The target is a Trp-rich protein of the TIGR02450 family, from Alteromonadales, and the sequence shown may be a single domain of it.

Target: MTQKNVVNPKHLLHSKWTAQQVVKKQKHFIVVELIVDDDNVVQACDIEAVINQQRQRIDWRLLKDKTVWLPGWK

The binder is an antibody Fv, numbered sequentially along each chain.

Starting design: VH: QVQLVQSGAEVKKPGASVKVSCKASGYTFKNYYISWVRQAPGQGLEWMGWILPYYGTTSYNQKLQGRVTMTTDTSTSTAYMELRSLRSDDTAVYYCARLRYDLLGALDYWGQGTLVTVSS VL: DIVMTQSPDSLAVSLGERATINCKSSQSLLDSPLEINLLTWYQQKPGQPPKLLIYWASRRYSGVPDRFSGSGSGTDFTLTISSLQAEDVAVYYCQSGKDDLLTFGQGTKLEIK

Co-folded model of the target and the binder:
Amino acid sequence: MTQKNVVNPKHLLHSKWTAQQVVKKQKHFIVVELIVDDDNVVQACDIEAVINQQRQRIDWRLLKDKTVWLPGWK
Amino acid sequence: QVQLVQSGAEVKKPGASVKVSCKASGYTFKNYYISWVRQAPGQGLEWMGWILPYYGTTSYNQKLQGRVTMTTDTSTSTAYMELRSLRSDDTAVYYCARLRYDLLGALDYWGQGTLVTVSS
Amino acid sequence: DIVMTQSPDSLAVSLGERATINCKSSQSLLDSPLEINLLTWYQQKPGQPPKLLIYWASRRYSGVPDRFSGSGSGTDFTLTISSLQAEDVAVYYCQSGKDDLLTFGQGTKLEIK
Repeated sequence: MTQKNVVNPKHLLHSKWTAQQVVKKQKHFIVVELIVDDDNVVQACDIEAVINQQRQRIDWRLLKDKTVWLPGWK
Repeated sequence: QVQLVQSGAEVKKPGASVKVSCKASGYTFKNYYISWVRQAPGQGLEWMGWILPYYGTTSYNQKLQGRVTMTTDTSTSTAYMELRSLRSDDTAVYYCARLRYDLLGALDYWGQGTLVTVSS
Repeated sequence: DIVMTQSPDSLAVSLGERATINCKSSQSLLDSPLEINLLTWYQQKPGQPPKLLIYWASRRYSGVPDRFSGSGSGTDFTLTISSLQAEDVAVYYCQSGKDDLLTFGQGTKLEIK
């Protein structure tokens, strides 16, 4: 992996994402919640599939992986 | 259950300001935009702007730019809309509403409305 | 700026009959990547705040009766009430969500004939 997405946690809430590989018809996602620690540092986020509003919690740093995620809805 | 409860009716003179409050409950306040929408008597709905409490970021209807300020207090789950330099045509019911940004602009819960009357 | 135009401005329909309200936007509301129309319908009964009915042109919001349906794509949209009931007396508004701006139509008043 030679390239990564630029992800800024200060702009993470409501950011839009496209999965490189579509699973369960879920292609387009939006970040709907940020999970912070006791020092208000973002550790995780909830992403929501646009098609059915199904949510999952991930380490926000996983969005940096360009083989899995594209920024925006493509 | 999501609830938005607004402050009471106000009577103002032209040139004054008004600040309407909107207290939210039943959801994670900071994660959802709050929109403000007004309705003059017998007229349609006019979007005024929105604020995302998490970042304090705002967007205003250009027609109101310079006269409106939207703020929040996340510790009390309360949104505020201040409209300055009031005119008689600002007489309206002012609504706050929760925006579903994930539904691309749907307002799913509305406050009860606050009547603001501006008269000489 | 986007302009949302509803027709008619008012209509009267007999109980149990079909009511049709049209909404036209000055620009396409179709979001190409999502293939979703950014068009929302609201109902406002007298003395009440608006209530969400339909989003994405055709999806009913939770708790909305089946007699309400939305259709259309691009610039032309329709709200249909298949069998009008007394509690459906209201003003109906369409709204664009295009470009992260909320623009309302002028409203359509629905009355019992």

The site on the target combines strand residues, including His14, Lys16, Ile30, Glu33 and Glu48, with loop residues, including Pro9 through Leu13, Val50 and Trp73. All structures and binding effects here are computed from a model of the interface, and none is measured. Each round is compared with the baseline, the best design so far.

## Round 1: CDR-H3

Heavy-chain Y101D/D102E is predicted to be strongly deleterious. In the baseline, Tyr101 lies against target His14, Lys16 and Ile30, while Asp102 touches target Val32 and sits near the like-charged Glu48. The variant cannot be placed reliably, and this round alone cannot separate the two swaps.

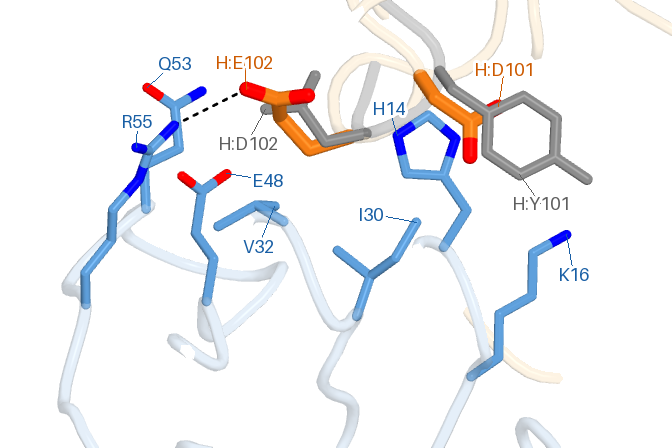
Heavy-chain Y101D/D102E near target His14, Lys16, Ile30 and Glu48, with old side chains gray, new ones orange and target residues blue. Each close-up shows one of several predicted models, with close polar atoms joined by dashes; some don't hold up in repeat predictions, and the text doesn't count them.

## Round 2: CDR-H3

Heavy-chain D102Y ranks worse. Tyrosine removes the negative charge beside target Glu48 and still touches that residue, but loses target Val32. Relieving a repulsion looks attractive, yet the ring may fit this space less well than the short aspartate.

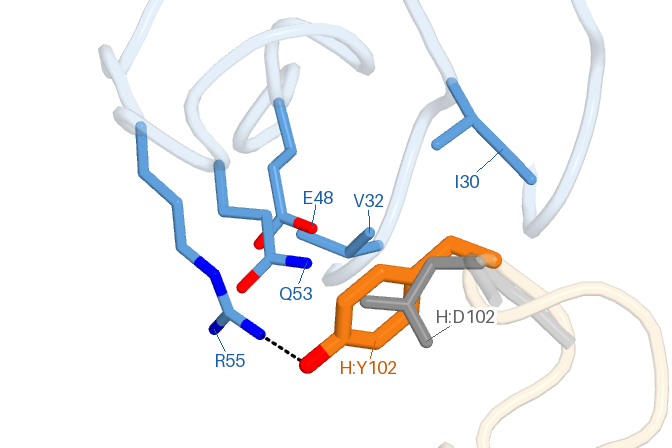
Heavy-chain D102Y near target Val32 and Glu48.

## Round 3: CDR-H2

Heavy-chain Y55M is predicted to be neutral. Tyr55 hydrogen bonds to the target backbone at Pro9, Lys10, Leu12 and Leu13, and rests against Lys10, His11 and Leu13. Methionine keeps only the Lys10 contact. New hydrogen bonds may compensate: heavy-chain Asn31 and Tyr32 reach target Glu33, and heavy-chain Tyr54 reaches the target Pro9 backbone.

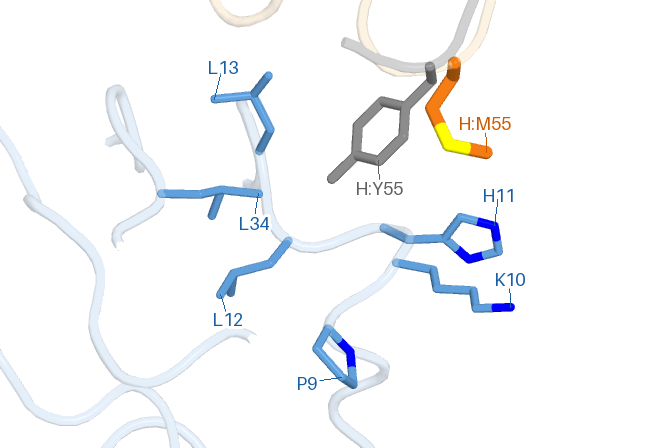
Heavy-chain Y55M beside the target loop from Pro9 to Leu13.

## Round 4: CDR-H3

With heavy-chain Y101D alone, the design is far less likely to bind, by the model, and no dependable pose emerges. This swap is enough to account for round 1. Aspartate might seem a partner for target Lys16, but it probably cannot replace a broad ring that also covers target His14 and Ile30.

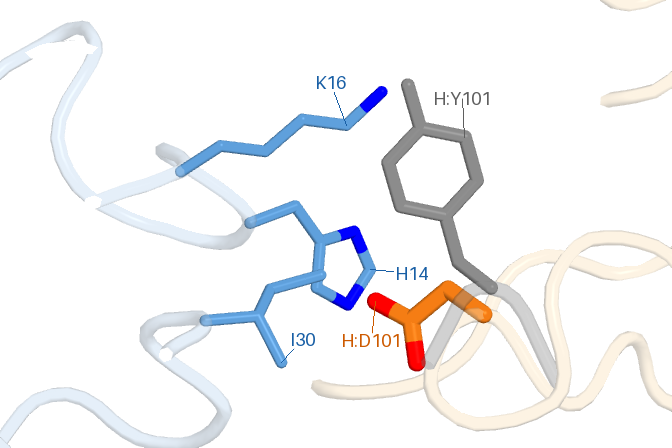
Heavy-chain Y101D, laid onto the earlier pose, near target His14, Lys16 and Ile30.

## Round 5: CDR-L1

Light-chain L34N ranks about the same. Leu34 nestles among target His28, Val50 and Trp73. The similarly sized asparagine keeps His28 and Val50, gives up Trp73 and adds a hydrogen bond to His28, in what looks like an even trade. Elsewhere, heavy-chain Tyr55 loses its bond to the target Lys10 backbone.

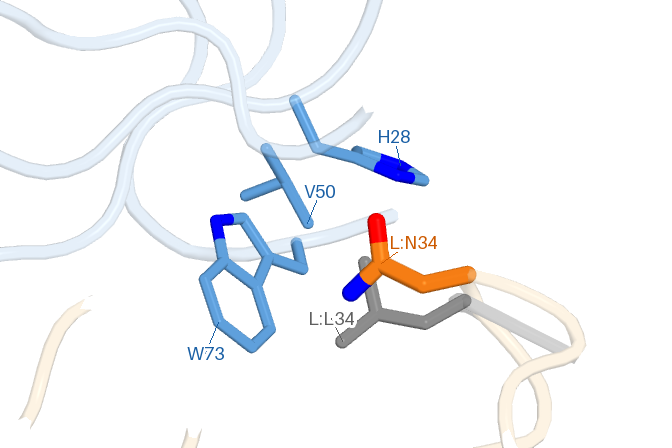
Light-chain L34N among target His28, Val50 and Trp73.

## Round 6: CDR-H1 and CDR-H2

Heavy-chain K30N/Y54H leaves predicted binding essentially unchanged. Position 30 only grazes target Leu13 with either side chain. At position 54, the smaller histidine keeps target Leu13 but loses target Leu34. Heavy-chain Tyr55 drops its bonds to the target Pro9 and Lys10 backbone, perhaps offset by a new one from heavy-chain Asn31 to target Glu33.

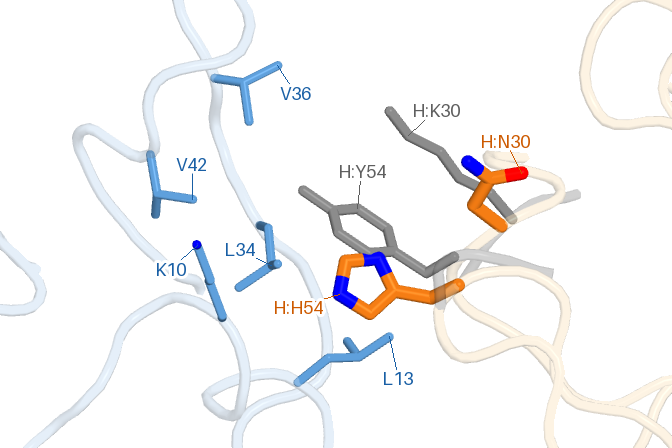
Heavy-chain K30N/Y54H near target Lys10, Leu13 and Leu34.

## Round 7: CDR-H1

Heavy-chain N31I ranks far worse. Asn31 touches target Glu33 and hydrogen bonds through its backbone to target His14, whereas the isoleucine variant has no trustworthy pose. A branched, nonpolar side chain probably suits the neighboring carboxylate poorly and may disturb that backbone bond.

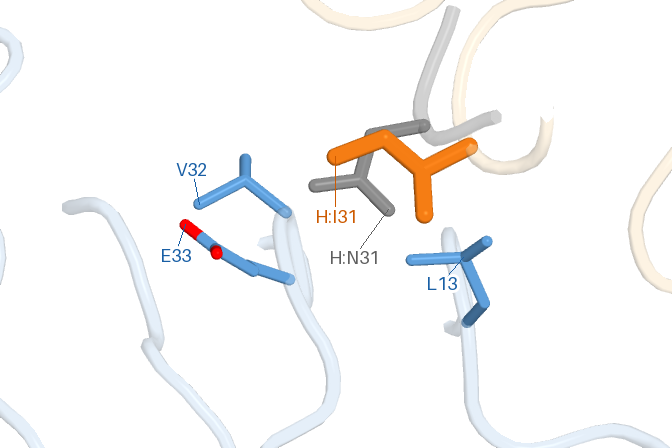
Heavy-chain N31I near target Leu13, Val32 and Glu33.

## Round 8: CDR-H2 and CDR-H3

Heavy-chain Y55D/D102F is predicted to be deleterious. Neither new residue holds a consistent contact, so position 55 leaves the target's Pro9 to Leu13 loop and position 102 leaves target Val32 and Glu48. Heavy-chain Asn31 gains a hydrogen bond to target Glu33 and heavy-chain Tyr101 reaches target Val32, apparently without making up the loss. Either swap could be responsible.

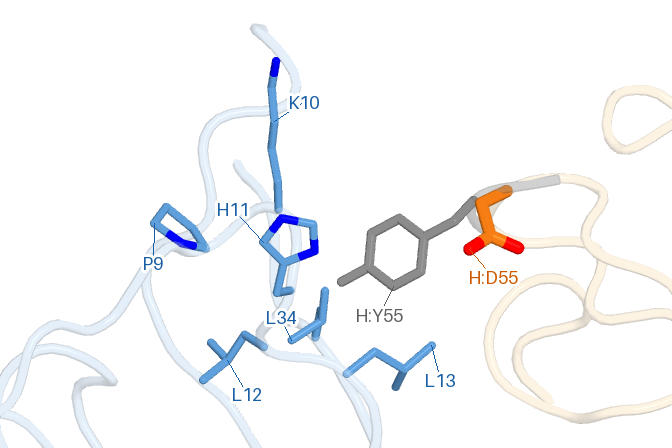
Heavy-chain Y55D beside the target loop from Pro9 to Leu13.

## Round 9: CDR-H2

For heavy-chain Y54L, the prediction is neutral. Leucine touches target Leu13 and Leu34 just as tyrosine does, although heavy-chain Tyr55 loses its bond to the target Pro9 backbone. This nonpolar patch seems to need no particular ring or hydroxyl.

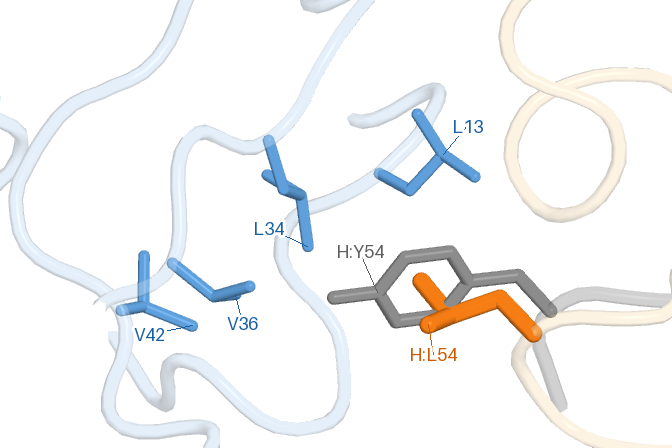
Heavy-chain Y54L against target Leu13 and Leu34.

## Round 10: CDR-H2 and CDR-H3

Heavy-chain L52Y/D102W makes binding far less likely, by the model. In the baseline, Leu52 fits against target Leu13 and His14, and Asp102 against target Val32 and Glu48. The variant finds no reliable placement. Both swaps add bulk, so crowding is plausible, but neither can be singled out.

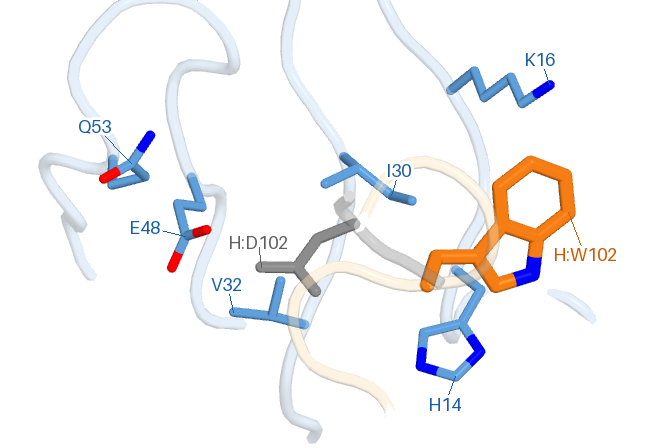
Heavy-chain D102W near target Ile30, Val32 and Glu48.

## Round 11: CDR-L1

Light-chain D31H ranks better. Asp31 has no lasting contact with the target, while histidine settles against target Trp73. A ring probably suits the flat indole better than a carboxylate does, adding to the cover from light-chain Pro33 and Leu34 and heavy-chain Leu104. The swap joins the baseline.

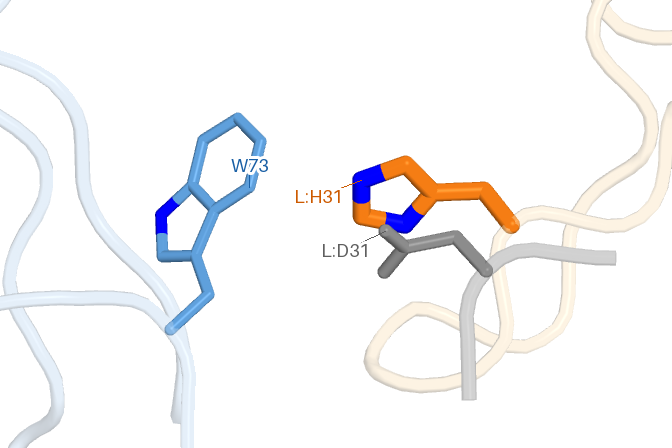
Light-chain D31H beside target Trp73.

## Round 12: CDR-H1 and CDR-H3

With heavy-chain Y33E/D102A, the design is less likely to bind, by the model. Position 33 trades ring contact with target His14 for a hydrogen bond, and Ala102 only skims target Ile30, Val32 and Glu48. Heavy-chain Arg100 gains a salt bridge to target Glu48 and heavy-chain Tyr101 touches target Lys16, but heavy-chain Thr28 loses a hydrogen bond to target Glu33. The new polar contacts may not repay the lost packing, though each swap's share is unknown.

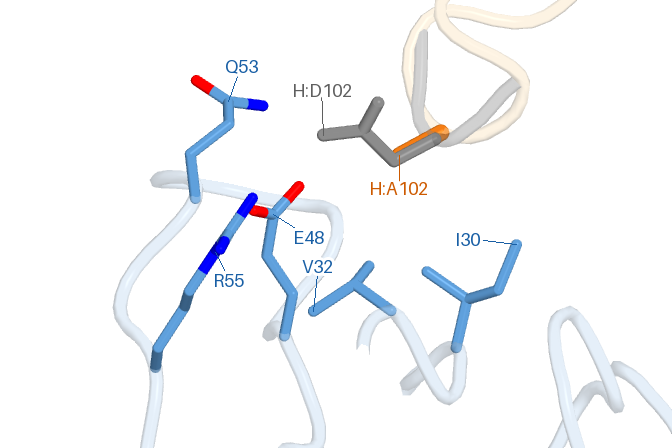
Heavy-chain D102A near target Ile30, Val32 and Glu48.

## Round 13: CDR-H2

Heavy-chain Y55F ranks level with the baseline. Without the hydroxyl, the ring keeps target His11 and Leu13 but loses Lys10 and the hydrogen bonds to the loop backbone. Heavy-chain Asn31 exchanges packing for a hydrogen bond at target Glu33, and heavy-chain Leu52 slips off target Leu13. Together with round 3, this suggests that Tyr55's hydrogen bonds are dispensable.

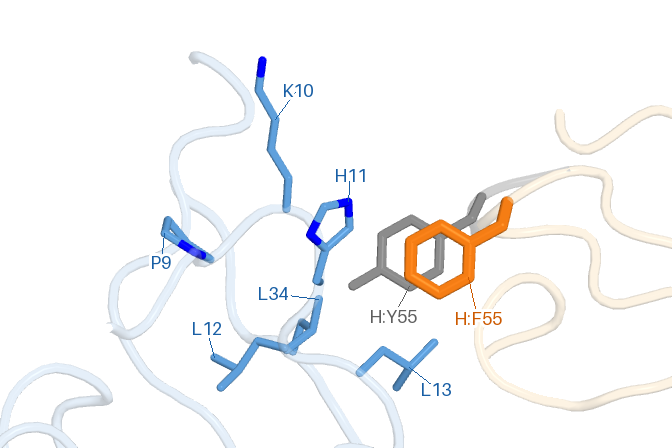
Heavy-chain Y55F beside target Lys10, His11 and Leu13.

## Round 14: CDR-H3

The model predicts heavy-chain R100N to be strongly deleterious. Arg100 sits near the like-charged target Arg55, so removing its charge might seem helpful, yet the variant has no credible pose. The baseline contacts do not explain this. Arginine may shape CDR-H3 or offset the nearby charge of target Glu48, its partner in round 12.

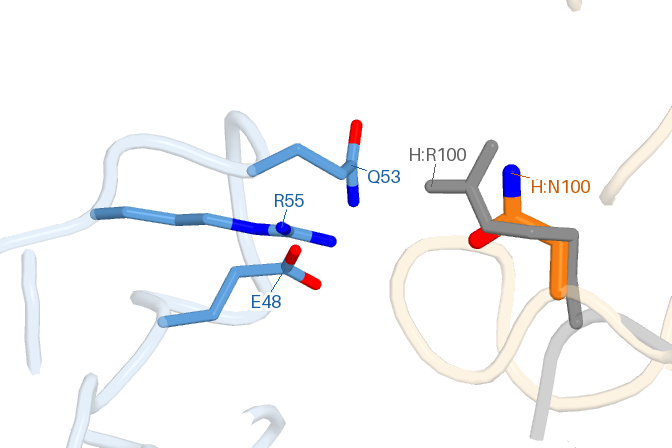
Heavy-chain R100N, laid onto the earlier pose, near target Glu48, Gln53 and Arg55.

## Round 15: CDR-L1

Light-chain L34Y ranks far worse. Tyrosine keeps target His28 and Trp73 and adds a hydrogen bond to His28, but loses target Val50. Asparagine makes a bond to the same histidine in round 5 while keeping Val50, at no predicted cost. The likely problem is a ring too large to sit as leucine does.

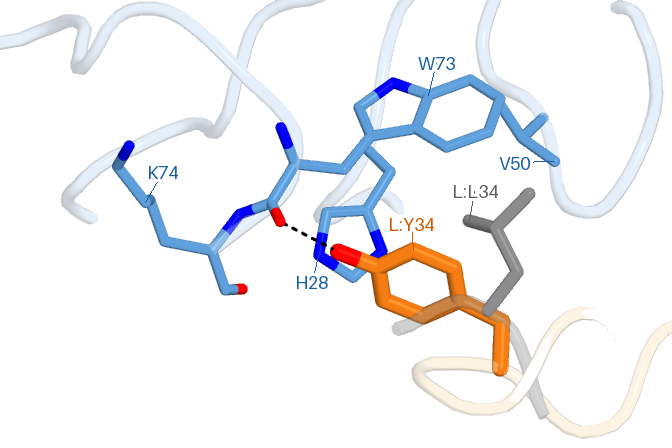
Light-chain L34Y among target His28, Val50 and Trp73.

## Round 16: CDR-H1

Heavy-chain N31S is predicted to be beneficial. Serine preserves the backbone hydrogen bond to target His14 and forms a hydrogen bond to target Glu33, which asparagine merely touches in the baseline. Heavy-chain Thr28 also comes to rest against Glu33. Given isoleucine's result, a small polar side chain seems best suited here. The swap is carried forward.

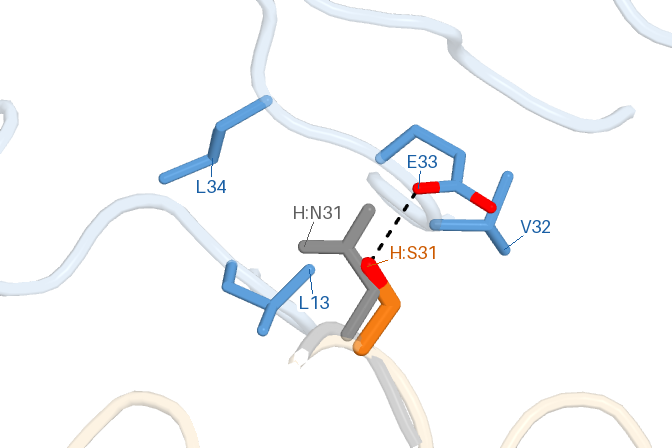
Heavy-chain N31S near target Leu13 and Glu33.

## Round 17: CDR-H3 and CDR-L3

Heavy-chain A106L with light-chain L101I is more likely to bind, by the model. Neither position contacts the target consistently, before or after, though heavy-chain Tyr101 gains contact with target Lys16. The effect may be indirect, through the seating of the loops, and cannot be assigned to one swap. Both enter the baseline.

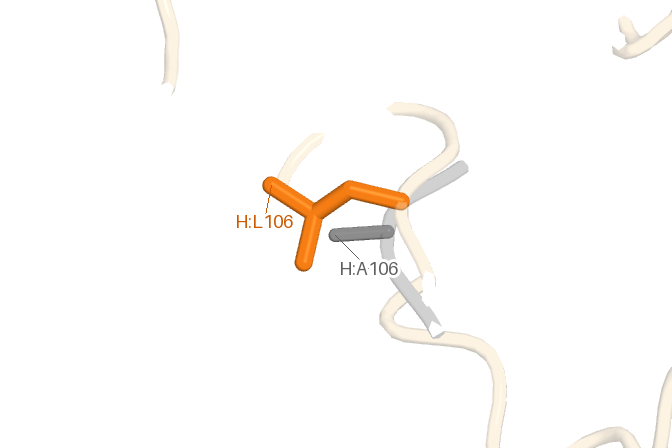
Heavy-chain A106L, with no target residue close enough to be drawn.

## Round 18: CDR-H3

Heavy-chain Y101R ranks far worse, and the model cannot settle on a pose. Arginine removes the ring lying across target His14, Lys16 and Ile30 and may repel the lysine. Since both charges fare badly here, losing the uncharged aromatic surface is the likelier common cause.

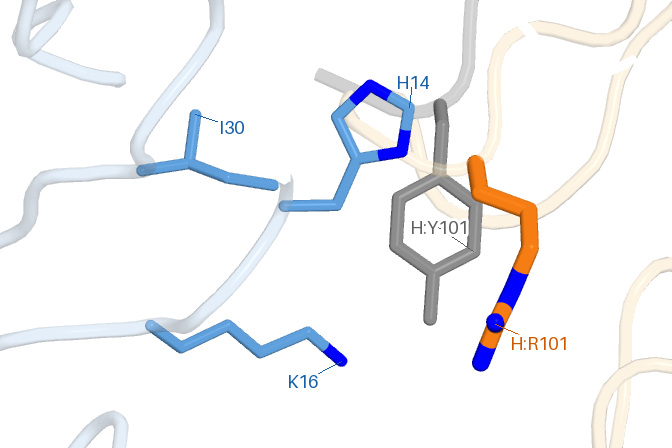
Heavy-chain Y101R near target His14, Lys16 and Ile30.

## The resulting design

The best design comes from round 17 and carries heavy-chain N31S/A106L and light-chain D31H/L101I. It ranks far better than the start, with a confidently predicted interface.

Final design: VH: QVQLVQSGAEVKKPGASVKVSCKASGYTFKSYYISWVRQAPGQGLEWMGWILPYYGTTSYNQKLQGRVTMTTDTSTSTAYMELRSLRSDDTAVYYCARLRYDLLGLLDYWGQGTLVTVSS VL: DIVMTQSPDSLAVSLGERATINCKSSQSLLHSPLEINLLTWYQQKPGQPPKLLIYWASRRYSGVPDRFSGSGSGTDFTLTISSLQAEDVAVYYCQSGKDDILTFGQGTKLEIK

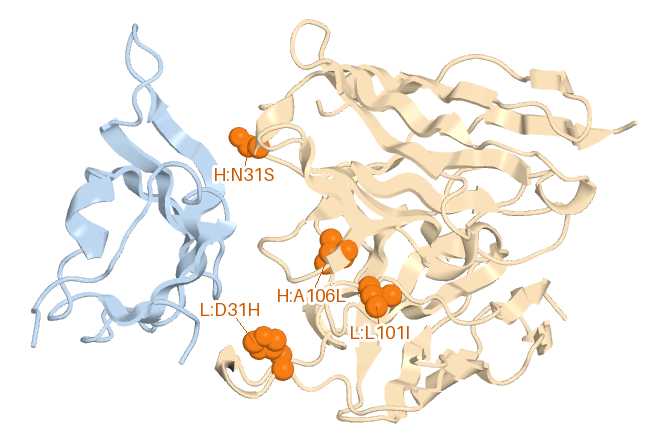
The final complex, with the target pale blue, the binder pale orange and side chains that differ from the start as orange spheres.

## What this target wants

In the heavy chain, the predictions favor tyrosine at 101 across target His14, Lys16 and Ile30, and a small hydrogen-bonding residue at 31, where serine engages target Glu33 and His14. They also favor keeping Arg100 and Asp102 despite their like-charged neighbors. Heavy-chain Tyr33 and Leu52 flank target His14 and are reasonable to retain, though neither is tested alone. Heavy-chain 54 and 55 are more forgiving, accepting leucine at 54 and methionine or phenylalanine at 55.

In the light chain, the predictions favor histidine at 31 against target Trp73 and a medium-sized side chain at 34 that reaches target Val50. Away from the contact surface, they favor heavy-chain Leu106 and light-chain Ile101 as a pair.

By the model, the things to avoid are a charge at heavy-chain 101, a branched nonpolar residue at heavy-chain 31, a short replacement for heavy-chain Arg100, and bulky rings at heavy-chain 102 or light-chain 34.